Scientist: What surface of the target does this nanobody cover?

Colleague: Two helices and the loop between them, on a DUF3227 domain-containing protein from a Desulfurococcaceae archaeon.

Scientist: Here is the target sequence: MSKPKSGKSLPPLTDIITMLEHISEARGVFYLNLFITCLAGYAVNLWLGGLISSEELRKYFSKLCEVLISESYELDKDVMEIVTTLGSDTITEATYDEIINKILMIFKDMP

And the starting nanobody, numbered sequentially rather than by an antibody scheme: QVQLQESGGGLVQAGGSLRLSCAASGSTSSIYTMGWYRQAPGKEREFVAAIYRGDIIYYADSVKGRFTISRDNAKNTVYLQMNSLKPEDTAVYYCAVSVRRRRNVQYWGQGTQVTVSS

In silico complex, binder last:
Amino acid sequence: MSKPKSGKSLPPLTDIITMLEHISEARGVFYLNLFITCLAGYAVNLWLGGLISSEELRKYFSKLCEVLISESYELDKDVMEIVTTLGSDTITEATYDEIINKILMIFKDMP
Amino acid sequence: QVQLQESGGGLVQAGGSLRLSCAASGSTSSIYTMGWYRQAPGKEREFVAAIYRGDIIYYADSVKGRFTISRDNAKNTVYLQMNSLKPEDTAVYYCAVSVRRRRNVQYWGQGTQVTVSS
């Protein structure tokens, strides 16, 4: 029997796609980068807390990468690198630390 | 304003290799992503691989480890090296580029047929 979830999970990707469209039309590139960076931070902490598996995390970000590229969303390179890493590699505690450090650096550089 | 010329498709036996090329011409200075998509008969077009913003490479799970995307910046050309081809790779392969403008737009090539026989 699988472990029951605590009520926290990844938002459905269809909701993320809808939000990306809204942000792109209404808010602009700064908020697009902010939204994706926050989503990445939230998702890796769900994994750290045992609420989602490594493969669930990877598959989610794999599909998100395809959408971001196919729909021509222009993200900063460091933000897109986090997303592609999450979609390509199975996360470990070591790669979690690397990703969190990259997220912190992105927030430090935000105006 | 961007024209794309694909080449390199054809018929190949399963396990074989092909190399696709896509040369971009016209107003190319604003290109920020170059990639490949494919569409098999009766299926929706699907993502294959892309080079995002010149150096971030991403592959679909179905081709990872078998296909390699690369580019020649001087020629504004992107390549797709396809190894260990399978019959399920049979499709029309499309080159696409994303161009930075007020609203980002994509330009698409005509497509090149890849057929993998068993």

Colleague: The structures and outcomes are all model predictions, so experiments might show something different.

Scientist: How does Tyr32His+Tyr58Asp fare? The binder's Tyr32, in CDR1, hydrogen-bonds to the target's Ser72 backbone and rests on Glu74. Tyr58, in CDR2, hydrogen-bonds to Ser62 and the Gly87 backbone and lies against Cys65, Ile69, Thr84 and Gly87.

Colleague: Computed binding goes down sharply, with no reliable pose. Aspartate probably suits that partly nonpolar patch poorly, but either mutation could be responsible.

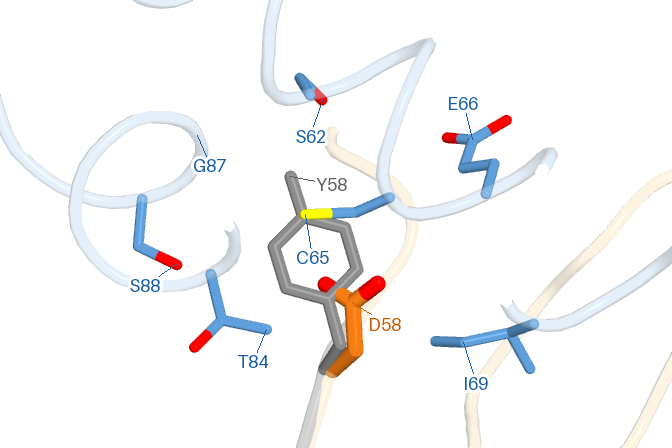
Tyr58Asp laid onto the baseline pose near Ser62, Cys65 and Ile69, with the old side chain gray, the new one orange and target residues blue. Each close-up shows one of several predicted models, with close polar atoms joined by dashes; some don't hold up in repeat predictions, and the text doesn't count them.

Scientist: And Tyr58Lys alone, at the same patch?

Colleague: It comes out far behind in the prediction, with no dependable placement. A flexible, charged chain seems a poor substitute for a flat ring.

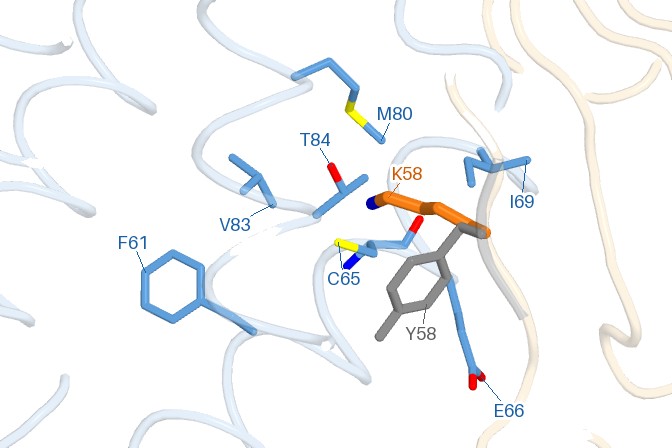
Tyr58Lys laid onto the baseline pose near Cys65, Ile69 and Thr84.

Scientist: What about Asp55Ser+Tyr58Thr? The binder's Asp55, in CDR2, forms a salt bridge with the target's Lys77.

Colleague: Computed binding goes down steeply, and the pose is uncertain. Both the charge and the ring are removed, so their effects can't be separated.

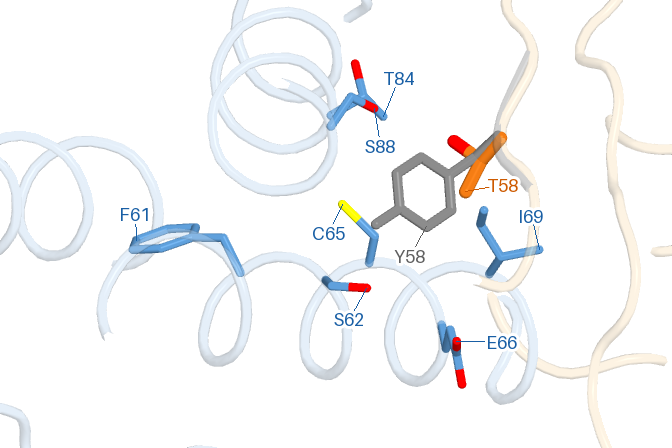
Tyr58Thr laid onto the baseline pose near Ser62, Cys65 and Ile69.

Scientist: Ile56 in CDR2 nestles against the target's Lys77, Met80, Glu81 and Thr84. What does Ile56Lys do?

Colleague: That variant comes out well behind in the prediction, without a trustworthy pose. It likely trades snug nonpolar contact for a positive charge beside Lys77.

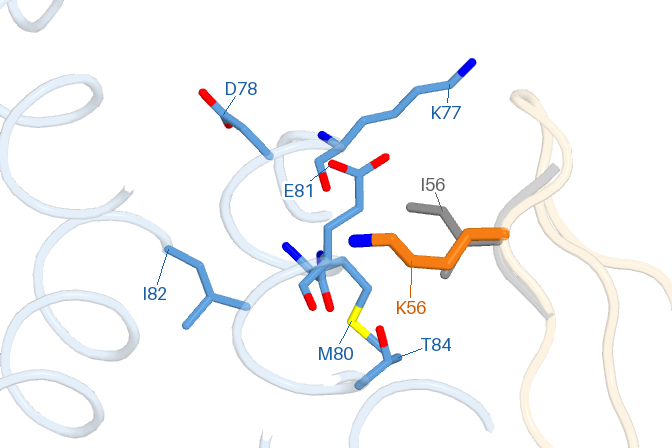
Ile56Lys laid onto the baseline pose among Lys77, Met80, Glu81 and Thr84.

Scientist: Thr33 in CDR1 only grazes the target's Ile69. What about Thr33Val?

Colleague: Computed binding goes up, and this becomes the baseline. Valine also just grazes Ile69, so the contacts don't explain the gain. A methyl replacing the hydroxyl may suit that nonpolar neighbor.

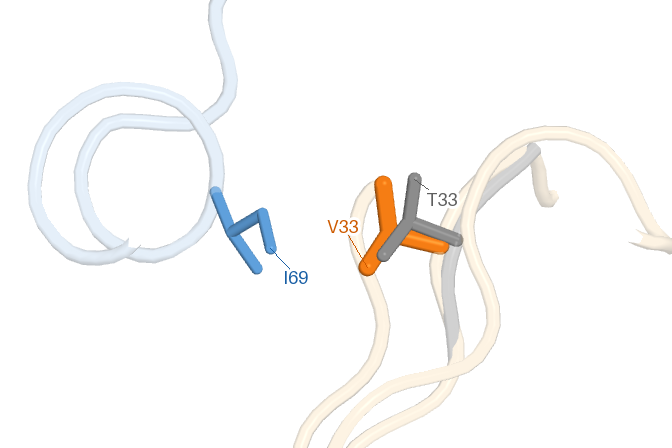
Thr33Val beside the target's Ile69.

Scientist: Tyr52 in CDR2 hydrogen-bonds to the target's backbone at Tyr73 and Leu75 and leans on Met80. And Tyr52Phe?

Colleague: It comes out behind in the prediction. The ring touches Ile69 and Met80, but both hydrogen bonds disappear. The binder's Arg53 also loses Leu75 and Lys77, and Asp55 its salt bridge, suggesting the hydroxyl helps seat CDR2.

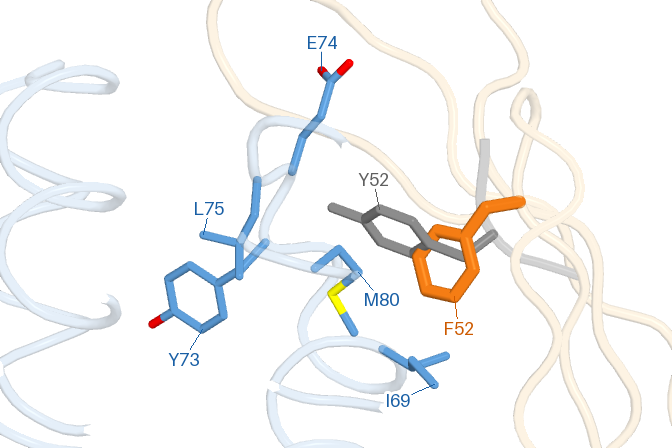
Tyr52Phe near Ile69, Tyr73, Leu75 and Met80.

Scientist: What does Tyr58His do, where tyrosine reaches from the target's Ser62 across to Gly87?

Colleague: This variant comes out ahead in the prediction and is carried forward. Histidine hydrogen-bonds to Ser62's side chain and backbone and sits against Ser62 and Cys65, giving up Ile69, Thr84 and Gly87. A compact polar ring may fit better here.

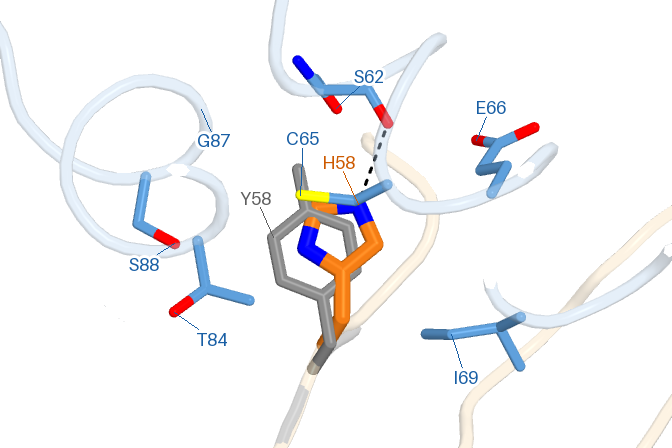
Tyr58His near Ser62, Cys65, Ile69 and Thr84.

Scientist: Ser98 in CDR3 hydrogen-bonds to the target's Ser72. How about Ser98Arg?

Colleague: Computed binding goes down a long way. Arginine still bonds to Ser72, adds backbone bonds to Ile69 and Ser70, and presses on both serines. Those contacts don't account for the loss; perhaps it crowds the site.

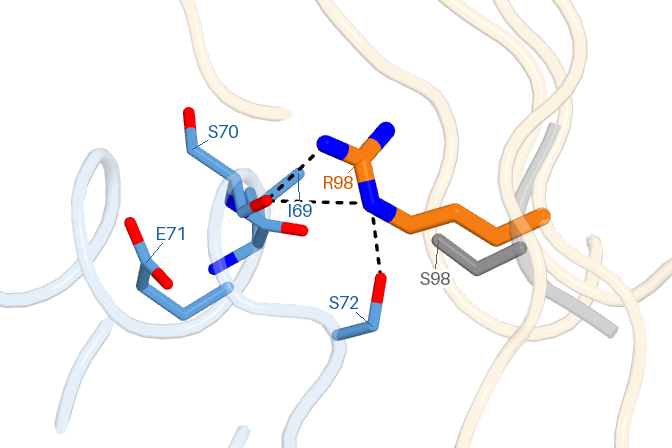
Ser98Arg beside Ile69, Ser70 and Ser72.

Scientist: And Tyr52Ser, replacing the tyrosine that meets the target's loop backbone and Met80?

Colleague: It comes out far behind in the prediction, with no convincing pose. Serine has a hydroxyl, but presumably lacks the reach to use it and the ring to cover Met80.

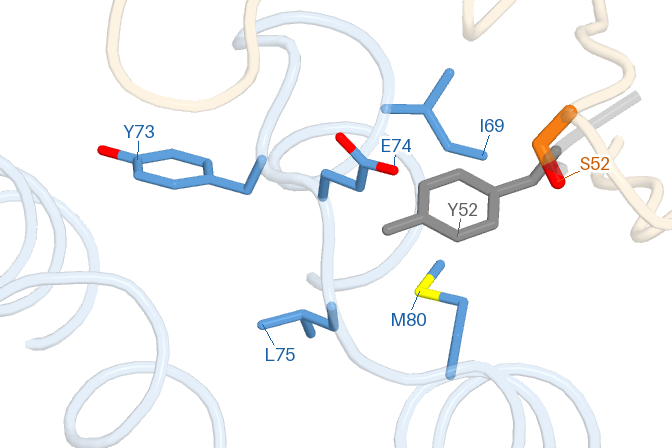
Tyr52Ser near Tyr73, Leu75 and Met80.

Scientist: What happens with Asp55Trp, at the salt bridge to the target's Lys77?

Colleague: Computed binding goes down. Tryptophan lies against Lys77 and Glu81, which apparently doesn't make up for losing a polar partner for the lysine.

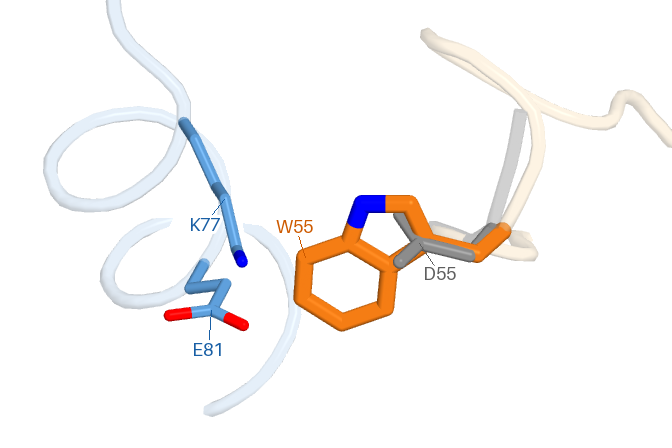
Asp55Trp beside Lys77 and Glu81.

Scientist: What about Tyr32Arg+Val33Ala? Tyr32 meets the target's Ser72 and Glu74, while Val33 brushes Ile69.

Colleague: It comes out about level in the prediction, so the baseline stays. Arg32 hydrogen-bonds to Ser72 and forms a salt bridge with Glu74, and Ala33 settles against Ile69. Other contacts shift: the binder's Tyr52 and His58 gain Ile69, while Ser98 loses its Ser72 bond. Gains and losses may cancel.

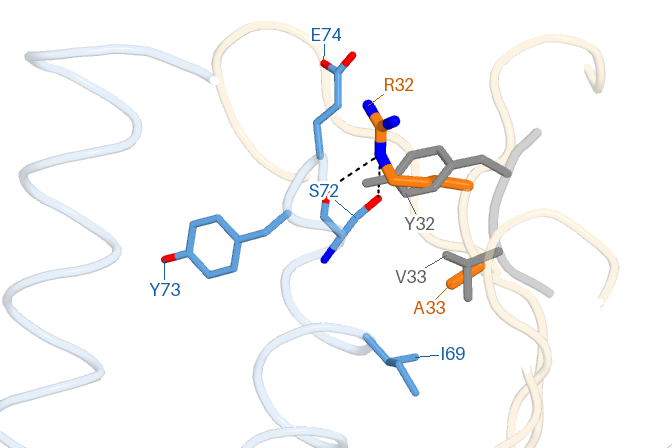
Tyr32Arg+Val33Ala near Ile69, Ser72 and Glu74.

Scientist: Gln106 in CDR3 hydrogen-bonds to the target's Ser70 backbone. How does Gln106Lys do?

Colleague: Computed binding holds about steady, and it isn't kept. Lysine bonds to the Ile69 backbone and rests on Ser70, seemingly an even exchange.

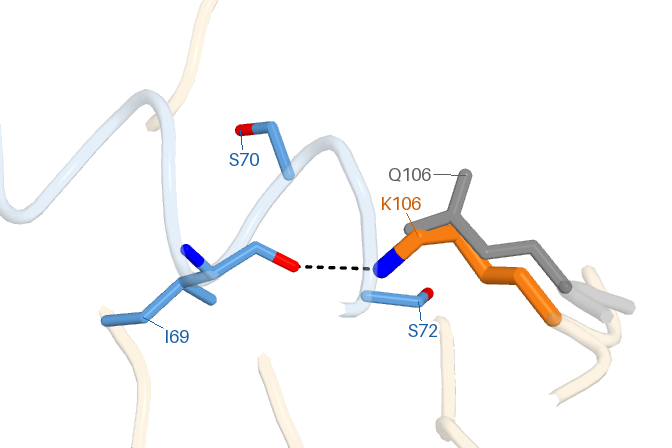
Gln106Lys near Ile69, Ser70 and Ser72.

Scientist: And Tyr32Arg by itself, facing the target's Ser72 and Glu74?

Colleague: That comes out behind in the prediction. Arginine again bonds to Ser72 and pairs with Glu74, but the binder's Arg100 no longer lies against Glu74, and His58 loses a Ser62 hydrogen bond. The arginines may compete, and Val33Ala apparently offsets the cost in the paired variant.

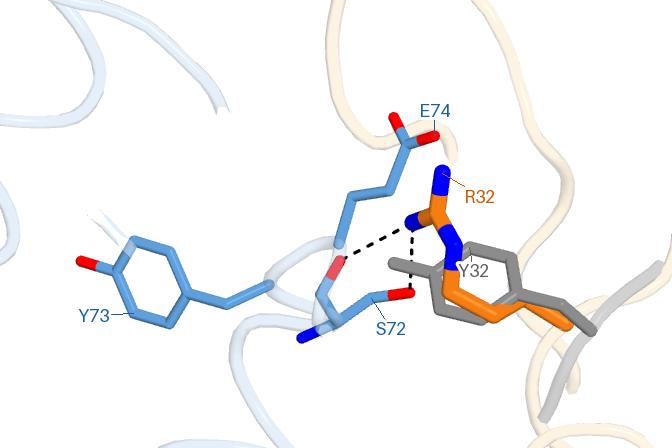
Tyr32Arg beside Ser72, Tyr73 and Glu74.

Scientist: What does Asp55Asn do opposite the target's Lys77?

Colleague: Computed binding is essentially unchanged, so aspartate stays. Asparagine replaces the salt bridge with a hydrogen bond, suggesting a small polar partner is enough.

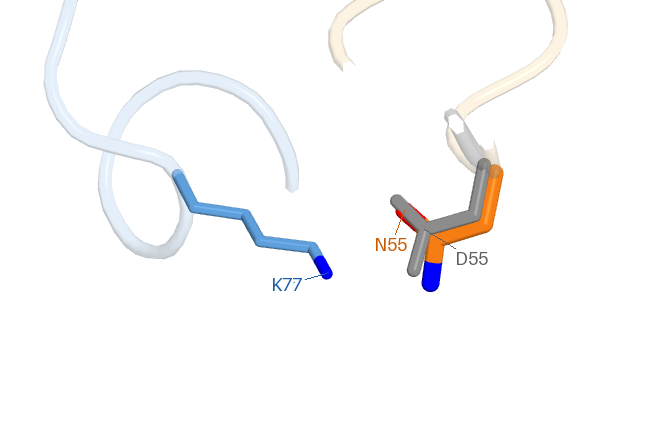
Asp55Asn beside Lys77.

Scientist: And Gln106His, in place of the bond to the target's Ser70 backbone?

Colleague: The prediction has it roughly even with the baseline, which stands. Histidine hydrogen-bonds to Ser72 instead, so this position seems tolerant.

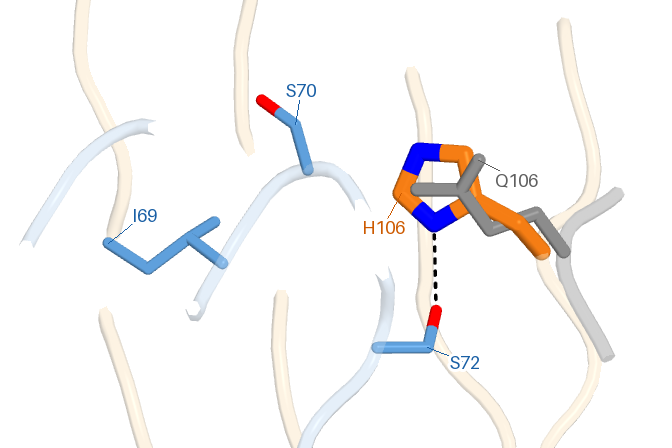
Gln106His near Ile69, Ser70 and Ser72.

Scientist: What about Tyr32Phe+Gln106Leu? The old side chains hydrogen-bond to the target's backbone at Ser72 and Ser70, respectively.

Colleague: Computed binding goes up, making this the baseline. Both bonds are gone, but Phe32 lies along Ser72, Tyr73 and Glu74, while Leu106 just skims Ser70 and Ser72. The binder's Arg53 gains a salt bridge with Glu74, and Ser98 and Asn104 settle against Ser72. A closer fit around the loop may explain it, though neither mutation can be credited alone.

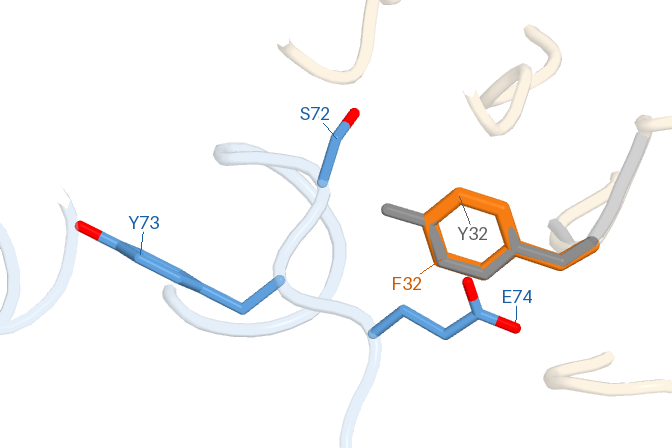
Tyr32Phe beside Ser72, Tyr73 and Glu74.

Scientist: Arg103 in CDR3 has only a glancing contact with the target's Glu25. How does Arg103Ile fare?

Colleague: Computed binding stays about the same, and it isn't adopted. Isoleucine makes no lasting contact, although the binder's Lys64 picks up a bond to the Ser88 backbone. Position 103 looks peripheral.

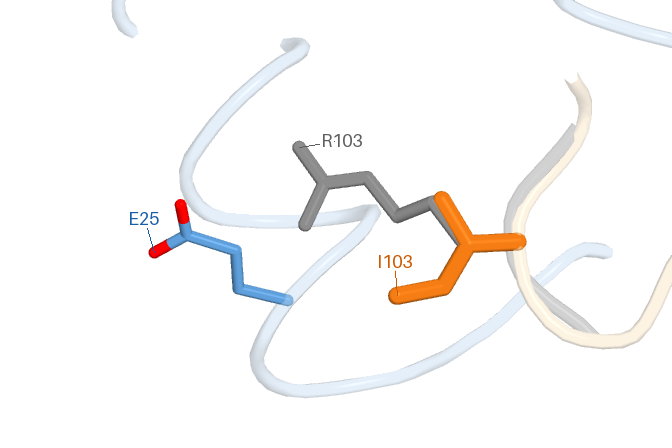
Arg103Ile and the target's Glu25.

Scientist: Which design is best overall?

Colleague: Tyr32Phe+Thr33Val+Tyr58His+Gln106Leu, which comes out far ahead of the start in the prediction, with a confidently modelled interface. Its sequence is: QVQLQESGGGLVQAGGSLRLSCAASGSTSSIFVMGWYRQAPGKEREFVAAIYRGDIIHYADSVKGRFTISRDNAKNTVYLQMNSLKPEDTAVYYCAVSVRRRRNVLYWGQGTQVTVSS

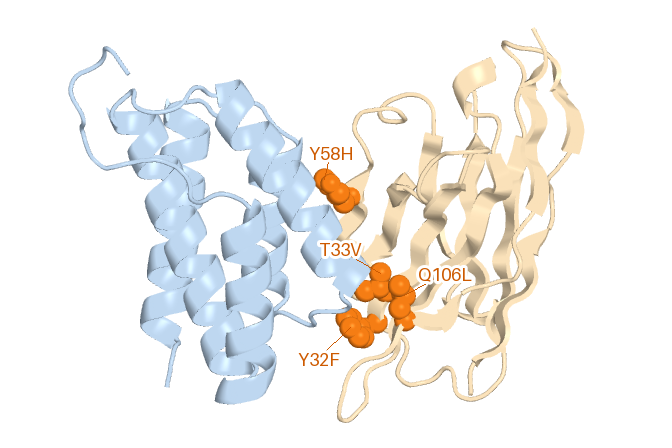
The whole final complex, with the target pale blue, the binder pale orange and side chains that differ from the start as orange spheres.

Scientist: So what does this target want from a binder?

Colleague: The predictions favor a close-fitting CDR2: tyrosine at 52 to reach the target's loop backbone, nonpolar isoleucine at 56 against Met80 and Thr84, and a ring at 58, preferably histidine, facing Ser62 and Cys65. Aspartate or asparagine at 55 suits Lys77. They also favor valine over threonine at 33, small serine at 98, and phenylalanine at 32 together with leucine at 106, while 103 and 106 tolerate change.

The binder's Tyr37, Phe47 and Ala50 cover the target's Glu66, Ile69 and Ser70, its Arg53 and Arg100 pair with Glu74, and its Asp61 pairs with Arg58, though none of these is varied. The predictions argue against lysine at 56 or 58, tryptophan at 55, arginine at 98 or on its own at 32, and removing either the hydroxyl or the ring at 52.